# Fitting a helical minibinder to a LuxR-related regulator

Nonpolar side chains gain from leaving water, while charged ones pay for it unless they find a partner. This site on a LuxR C-terminal-related transcriptional regulator from Streptomycetaceae confronts a binder with both: leucine-rich helices lie beside lysine, arginine and acidic residues. All structures and effects on binding described here come from computed models of the complex, not from measurement.

Target sequence: MTHDHLDRLRIAADRTKGLSRRRAEVLDLIGKDFSNQEIAALLQIEERTVKAHTAALFEQLGVGSRIQLAQAALLCRLEDCT

Starting binder, 66 residues: QSSEELRARVERLGRDILRAFRFYRRLRREGGASPELLERIKRLLPRKEDQYEALRAEARRRAQEQ

The binder meets the target with two helices and the loop between them. Every swap is in the binder, and each mutant is built on and compared with the current lead, initially the starting design.

## The two helices and their connecting loop

The first mutant is p.Leu27Tyr + p.Glu36Asp. In helix 1, Leu27 rests against target Ile67 and Gln71; in helix 2, Glu36 only grazes target Thr2, His3 and Leu6. The pair is predicted to impair binding severely, and the model cannot place the binder reliably. Tyrosine may be too bulky here, but its effect cannot be separated from the aspartate's.

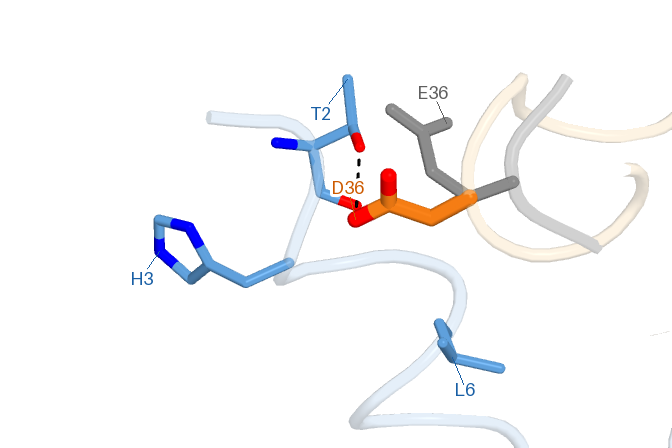
The p.Glu36Asp swap beside target Thr2, His3 and Leu6, with the old side chain gray, the new one orange and target residues blue. The close-ups each come from a single predicted structure, whose polar contacts are dashed; the discussion ignores those that don't recur across predictions.

In p.Glu36Gln + p.Lys48Asn, the same glutamate changes along with Lys48, which lies against target Leu78 from helix 2 and forms a salt bridge with target Asp80. The result is a large predicted loss, with no dependable binding geometry. A short, neutral asparagine cannot keep the salt bridge, which is one plausible cause.

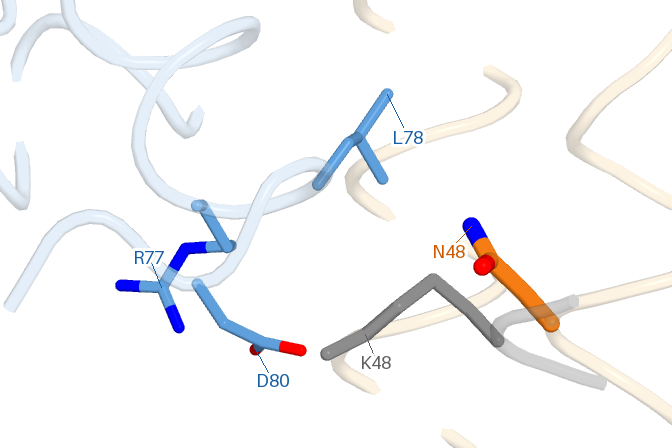
The p.Lys48Asn swap, overlaid on the lead's pose, near target Arg77, Leu78 and Asp80.

Next comes p.Arg19Tyr + p.Arg40Asn. Arg19 in helix 1 leans on target Lys32 and Phe34 and hydrogen-bonds to that lysine's backbone; Arg40 in helix 2 pairs with target Glu79, close to the like charge of target Arg10. By the model, this mutant is far less likely to bind. Its placement is uncertain, and losing either arginine's polar contacts could contribute.

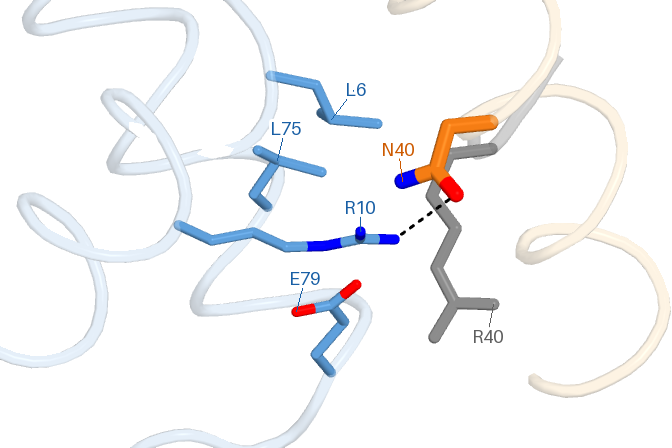
The p.Arg40Asn swap among target Leu6, Arg10, Leu75 and Glu79.

The swap p.Gly32Leu alters a loop glycine whose backbone hydrogen-bonds to target Gln71. It is predicted to boost binding greatly, and the mutant becomes the current lead. Leu32 keeps the backbone bond and adds packing against target Ile67, while binder Gln51 gains a hydrogen bond to target Asp80. The likely benefit is that leucine covers nonpolar surface that glycine cannot reach.

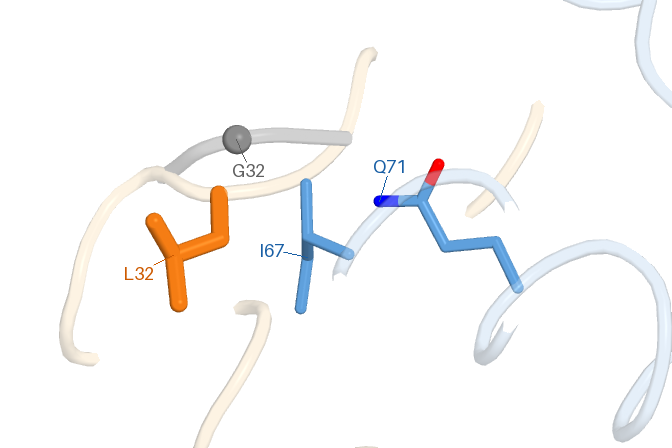
The p.Gly32Leu swap with target Ile67 and Gln71.

With Leu32 in place, p.Arg19Trp + p.Lys48Gln changes the arginine lying on target Lys32 and Phe34 and the lysine that engages target Leu78, Asp80 and the Arg77 backbone. Predicted binding diminishes sharply. Trp19 retains the packing but not the backbone hydrogen bond, Gln48 retains everything except the salt bridge, and binder Phe23 slips off target Gly31. The missing polar links may be responsible, though neither swap is tested alone.

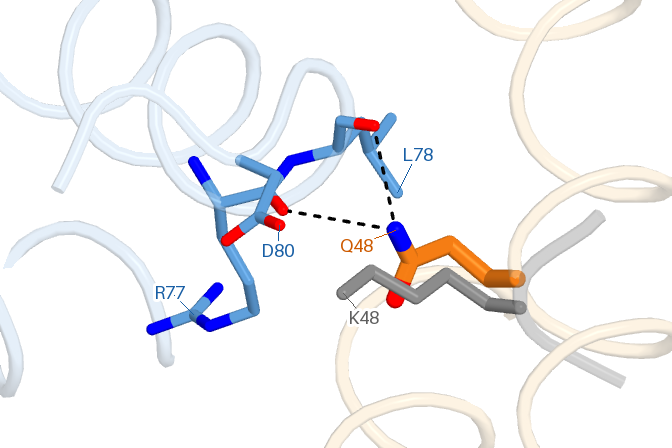
The p.Lys48Gln swap beside target Arg77, Leu78 and Asp80.

## The central nonpolar patch and its borders

The mutant p.Phe23Leu + p.Glu36His replaces a helix 1 ring that spans target Gly31, Asp33, Ile67, Ala70 and Leu74, and a glutamate now resting on target Leu6. It is predicted to be very damaging. Leu23 keeps those neighbours except Ile67, and His36 only skims the target. Binder Arg22 gains a salt bridge to target Asp33 and binder Leu27 reaches target Gln71, so the contacts do not readily explain so large a loss.

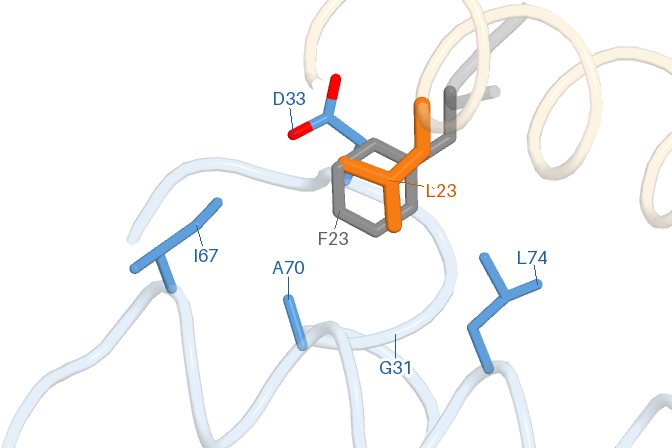
The p.Phe23Leu swap against target Gly31, Asp33, Ile67, Ala70 and Leu74.

In p.Leu27Val + p.Glu36Trp, the outgoing residues touch target Ile67 and Leu6, respectively. The model finds binding much less likely and settles on no trustworthy arrangement. Valine is shorter than leucine and less comfortable in a helix, while tryptophan needs considerable room; either could matter.

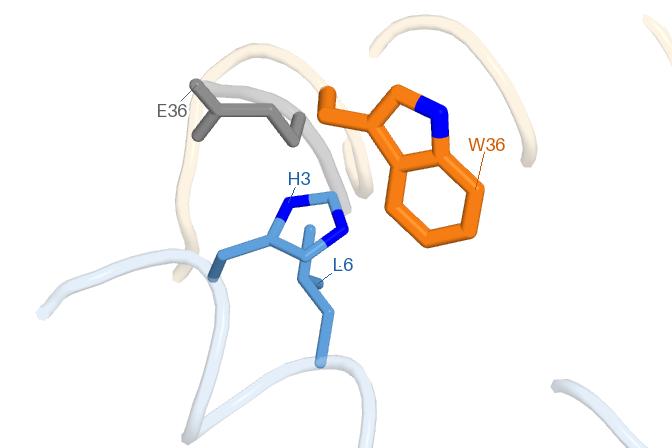
The p.Glu36Trp swap near target His3 and Leu6.

Both helices change in p.Asp16Tyr + p.Leu27Pro + p.Leu37Val + p.Leu45Asn. On helix 1, Asp16 forms salt bridges with target Lys32 and Arg77, and Leu27 meets target Ile67. On helix 2, Leu37 touches target Leu9, Gln71 and Leu75, and Leu45 touches target Leu78. A heavy predicted loss follows, without a well-defined complex. Proline probably disrupts helix 1, though lost charge pairing and packing are also candidates.

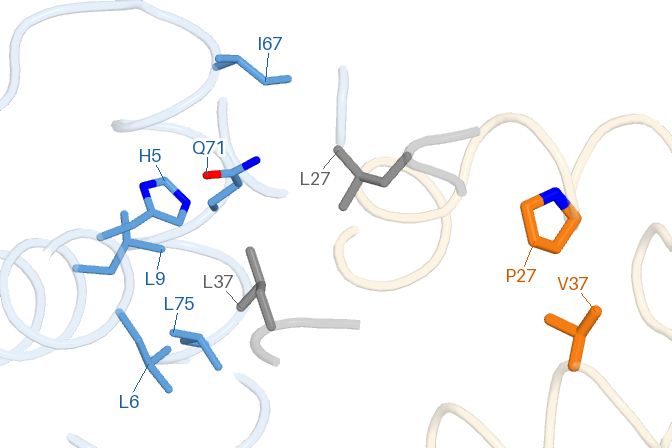
The p.Leu37Val + p.Leu27Pro swaps, overlaid on the lead's pose, near target Leu9, Ile67, Gln71 and Leu75.

The next mutant is p.Ala20Ser + p.Phe23Met + p.Leu37Phe + p.Arg40Leu. Ala20 in helix 1 brushes target Leu74 and Leu78, Phe23 and Leu37 occupy the patches just described, and Arg40 touches target Leu75 and Glu79 near Arg10. Together they are predicted to improve binding, and all four are carried forward.

Ser20 makes only glancing contact, and Met23 keeps the old ring's partners except target Ile67. Phe37 meets target Leu9, Gln71 and Leu74, and Leu40 covers target Leu6 and Leu75. Binder Asp16, Arg22 and Leu27 add contacts with target Lys32, Asp33 and Gln71, respectively. Better nonpolar coverage and relief of the repulsion from target Arg10 may outweigh the lost salt bridge, but no single swap can claim the gain.

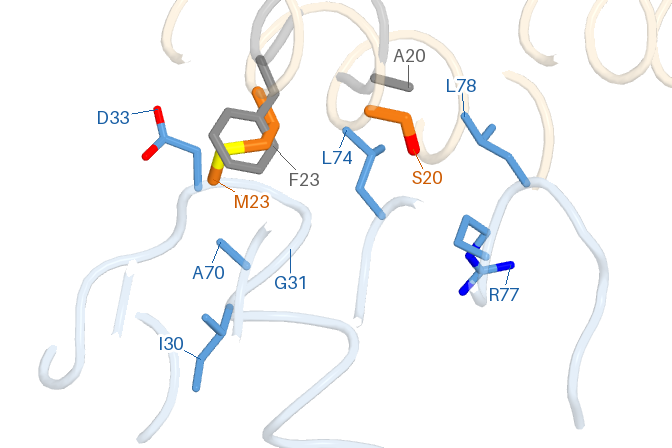
The p.Phe23Met + p.Ala20Ser swaps with target Gly31, Asp33, Ala70, Leu74, Arg77 and Leu78.

On this new lead, p.Asp16Leu replaces the carboxylate paired with target Lys32 and Arg77. It is predicted to impair binding. Leu16 rests on that arginine but forms no salt bridge, and binder Arg19 and Ile41 lose contacts with target Asp33 and Leu75, respectively. This basic corner appears to prefer an opposite charge to a greasy cover.

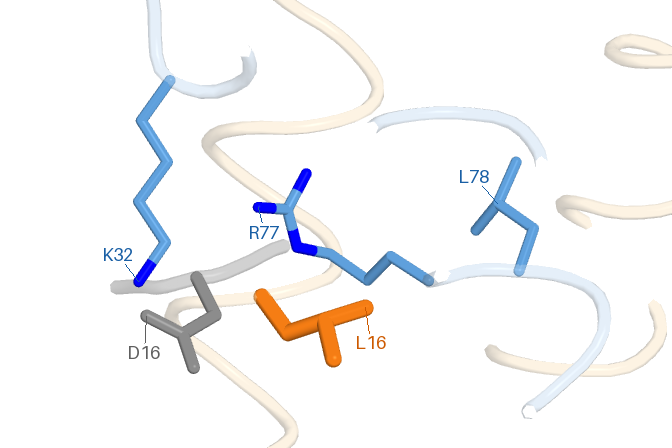
The p.Asp16Leu swap beside target Lys32, Arg77 and Leu78.

In p.Met23Val + p.Ser34Tyr + p.Leu40Ile + p.Gln51Tyr, the outgoing Met23 lies across target Gly31, Asp33, Ala70 and Leu74, and Leu40 on target Leu6 and Leu75. Ser34 in the loop and Gln51 in helix 2 hardly reach target His5 and Asp80. The predicted loss is large, and the docking is unresolved. Two beta-branched residues in helices could spoil the fit, as could the added rings.

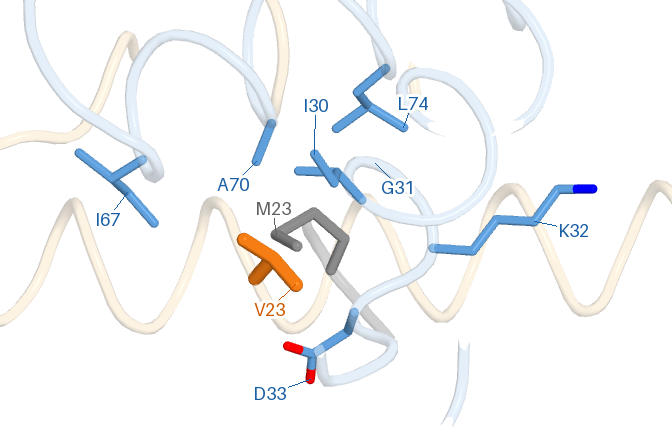
The p.Met23Val swap, overlaid on the lead's pose, near target Gly31, Asp33, Ala70 and Leu74.

The single swap p.Leu44Phe enlarges a helix 2 residue seated on target Leu78 and Glu79. It is predicted to diminish binding greatly. Phe44 still touches the leucine but loses the glutamate. That modest change hardly accounts for the size of the effect; perhaps a rigid, flat ring fits this spot poorly.

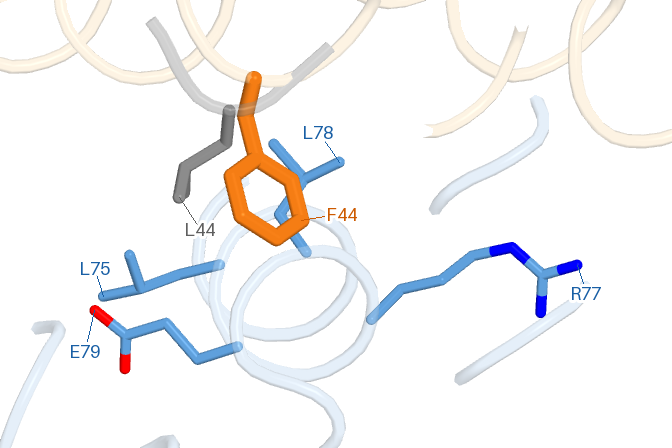
The p.Leu44Phe swap with target Leu75, Arg77, Leu78 and Glu79.

With p.Met23Phe, the original ring returns where methionine covers target Gly31, Asp33, Ala70 and Leu74. Predicted binding is essentially unchanged, and the lead keeps Met23. Phe23 regains target Ile67, while binder Arg19 and Arg22 lose their polar links to target Asp33. These changes may cancel, and methinine itself probably does not explain the earlier four-swap gain.

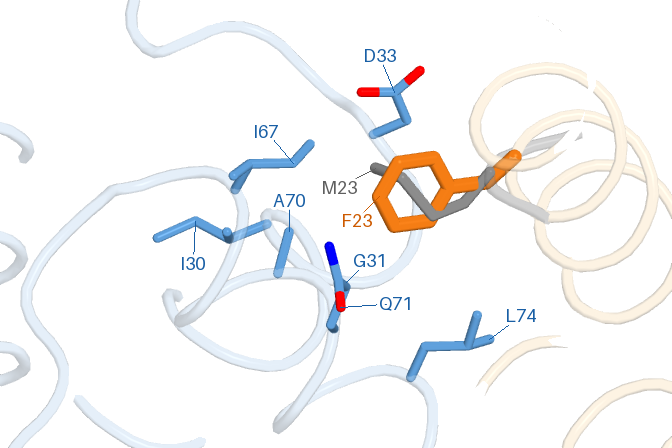
The p.Met23Phe swap against target Gly31, Asp33, Ile67, Ala70 and Leu74.

## Around the rim of the site

In p.Arg19Phe + p.Arg28Ala, helix 1 exchanges two arginines. Arg19 lies on target Lys32 and Phe34 and bonds to the backbone of target Lys32 and Asp33; Arg28 has no lasting target contact. The pair is predicted to be advantageous and becomes the current lead. Phe19 keeps the packing without the hydrogen bonds, and Ala28 stays out of the interface. Binder Arg26 settles against target Asp33 as binder Arg22 loses its bridge there, and binder Asp16 shifts its packing from target Lys32 to Arg77.

A phenyl ring may suit the neighbouring ring and the lysine's hydrocarbon stem, though helix-friendly alanine could also help. The earlier tyrosine and tryptophan at position 19 come with other swaps, so they do not rule out an aromatic residue.

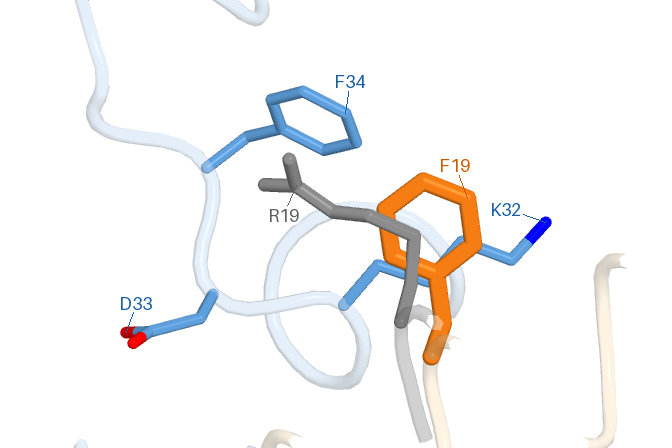
The p.Arg19Phe swap beside target Lys32, Asp33 and Phe34.

The mutant p.Ala33Gln + p.Glu36Ile changes a loop alanine and the nearby glutamate, which lightly brush target Gln71 and Leu6, respectively. It is far less likely to bind, by the model, and no convincing complex emerges. Such faint original contacts offer no explanation.

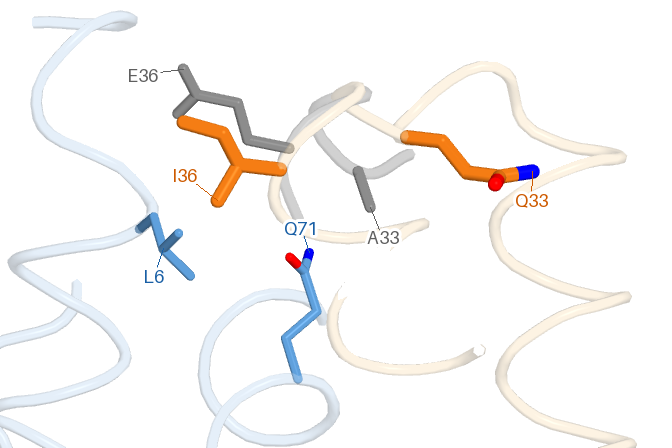
The p.Glu36Ile + p.Ala33Gln swaps, overlaid on the lead's pose, near target Leu6 and Gln71.

Next, p.Leu44Arg puts a positive charge where leucine meets target Leu78 and Glu79. This is a predicted loss. Arg44 keeps both contacts and forms a salt bridge with the glutamate, and binder Glu36 reaches target Thr2, but binder Lys48 loses its bond to the target Arg77 backbone. The new ion pair may not repay that disturbance and the cost of shedding water. As with phenylalanine, a larger side chain seems to fit less well.

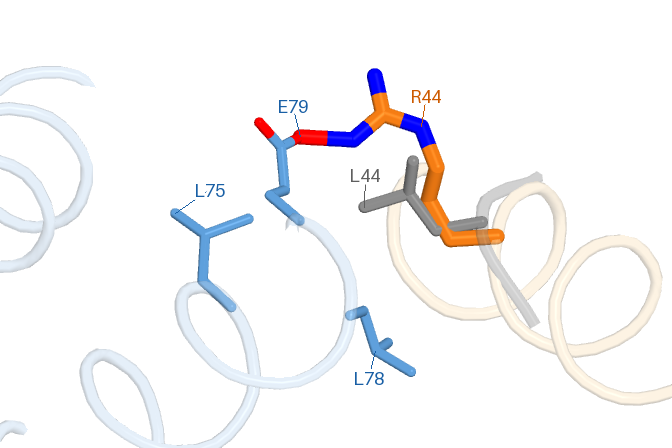
The p.Leu44Arg swap with target Leu75, Leu78 and Glu79.

One residue along, p.Leu45Ile rearranges a side chain that touches target Leu78. The swap is predicted to be tolerated, with no clear change, and Leu45 stays. Ile45 makes the same contact, suggesting that either isomer supplies enough nonpolar surface.

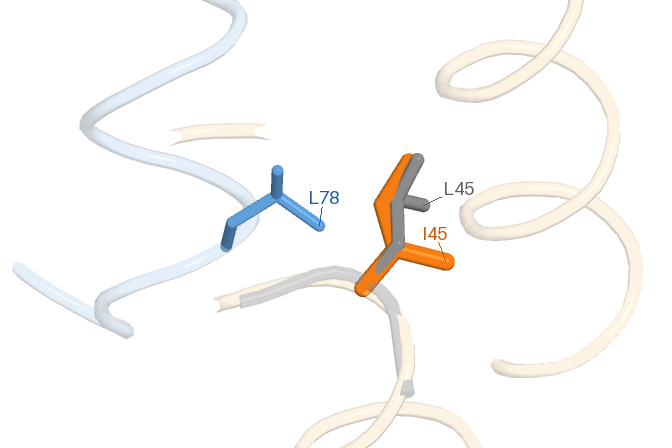
The p.Leu45Ile swap against target Leu78.

The mutant p.Phe19Gly + p.Leu32Gln + p.Ala33Lys + p.Phe37Tyr involves both helices and the loop. Phe19 rests on target Lys32 and Phe34, Leu32 holds target Ile67 and Gln71, Ala33 grazes that glutamine, and Phe37 meets target Leu9, Gln71 and Leu74. The combination is predicted to impair binding. Gly19 and Gln32 retain only faint contact and Lys33 nothing steady, while Tyr37 gives up target Leu74 and bonds to the Gln71 backbone. Binder Arg22 finds the backbone of target Lys32 and Asp33, but binder Asp16 nears the like charge of target Asp28. The new hydrogen bonds probably cannot make up for the lost packing.

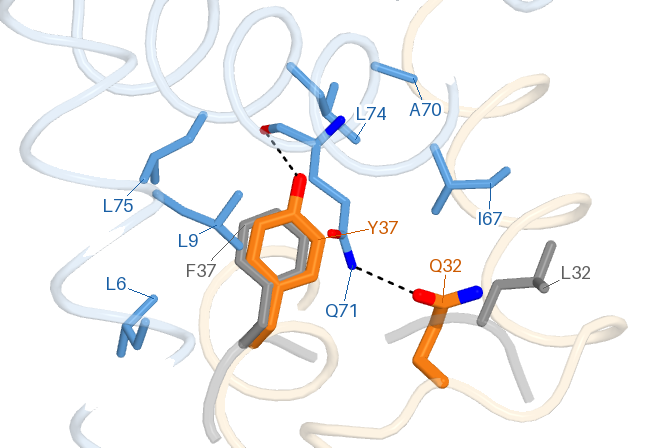
The p.Phe37Tyr + p.Leu32Gln swaps among target Leu9, Ile67, Gln71 and Leu74.

The swap p.Glu36Leu changes only the glutamate that skims target Leu6. Predicted binding stays about level, so the lead keeps Glu36. Leu36 lies against target Thr2 and His3, contacts that apparently add little. This tolerance hints that the earlier losses involving position 36 owe more to the accompanying swaps, although those other replacements are never tested alone.

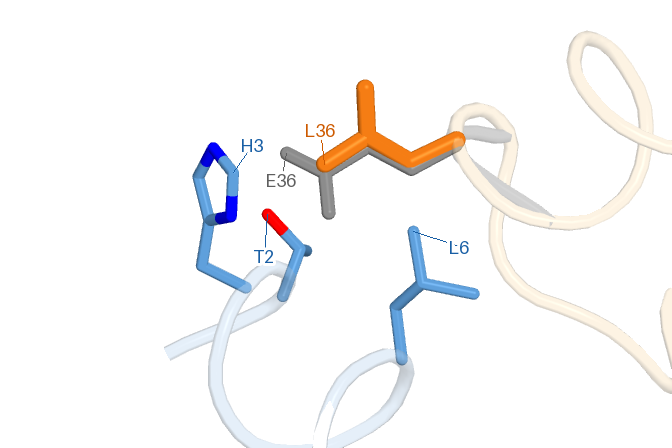
The p.Glu36Leu swap near target Thr2, His3 and Leu6.

## The interface as a whole

The best design carries p.Arg19Phe + p.Ala20Ser + p.Phe23Met + p.Arg28Ala + p.Gly32Leu + p.Leu37Phe + p.Arg40Leu. By the model, it is far more likely to bind than the start. Its interface is confidently predicted and includes a hydrogen bond from binder Ser20 to target Arg77.

Final sequence: QSSEELRARVERLGRDILFSFRMYRRLAREGLASPEFLELIKRLLPRKEDQYEALRAEARRRAQEQ

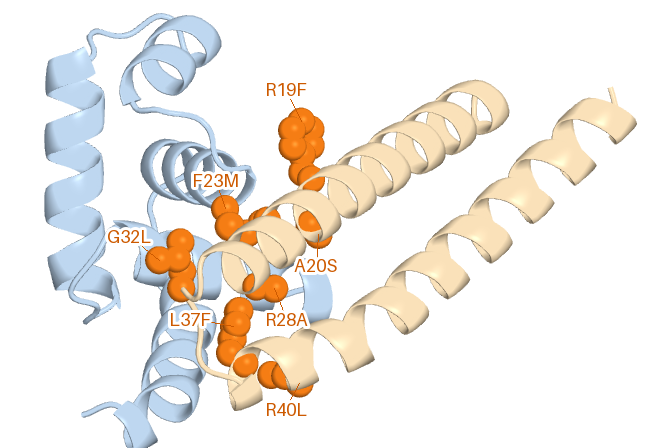
The whole final complex, with the target pale blue, the binder pale orange and side chains that differ from the start as orange spheres.

The predictions favor broad nonpolar coverage of the target helix running from Ile67 to Leu78. The clearest gain comes from leucine at binder position 32, which covers target Ile67 while its backbone holds target Gln71. Binder Leu27, Phe37, Leu40 and Ile41 extend that surface, although their individual contributions are not isolated. On the binder, position 23 accepts methionine or phenylalanine, position 45 accepts leucine or isoleucine, and position 44 prefers leucine.

At the edges, the favored design sets binder Phe19 against target Lys32 and Phe34 and keeps complementary charges: binder Asp16 by target Lys32 and Arg77, binder Arg26 by target Asp33, and binder Lys48 by target Asp80. The predictions argue against trading binder Asp16 for leucine or enlarging binder Leu44 to phenylalanine or arginine. Less certainly, because those swaps come in groups, they also discourage neutralizing binder Lys48, stripping the packing from positions 19 and 32, and putting proline or valine at the helical positions that cover the target's nonpolar centre.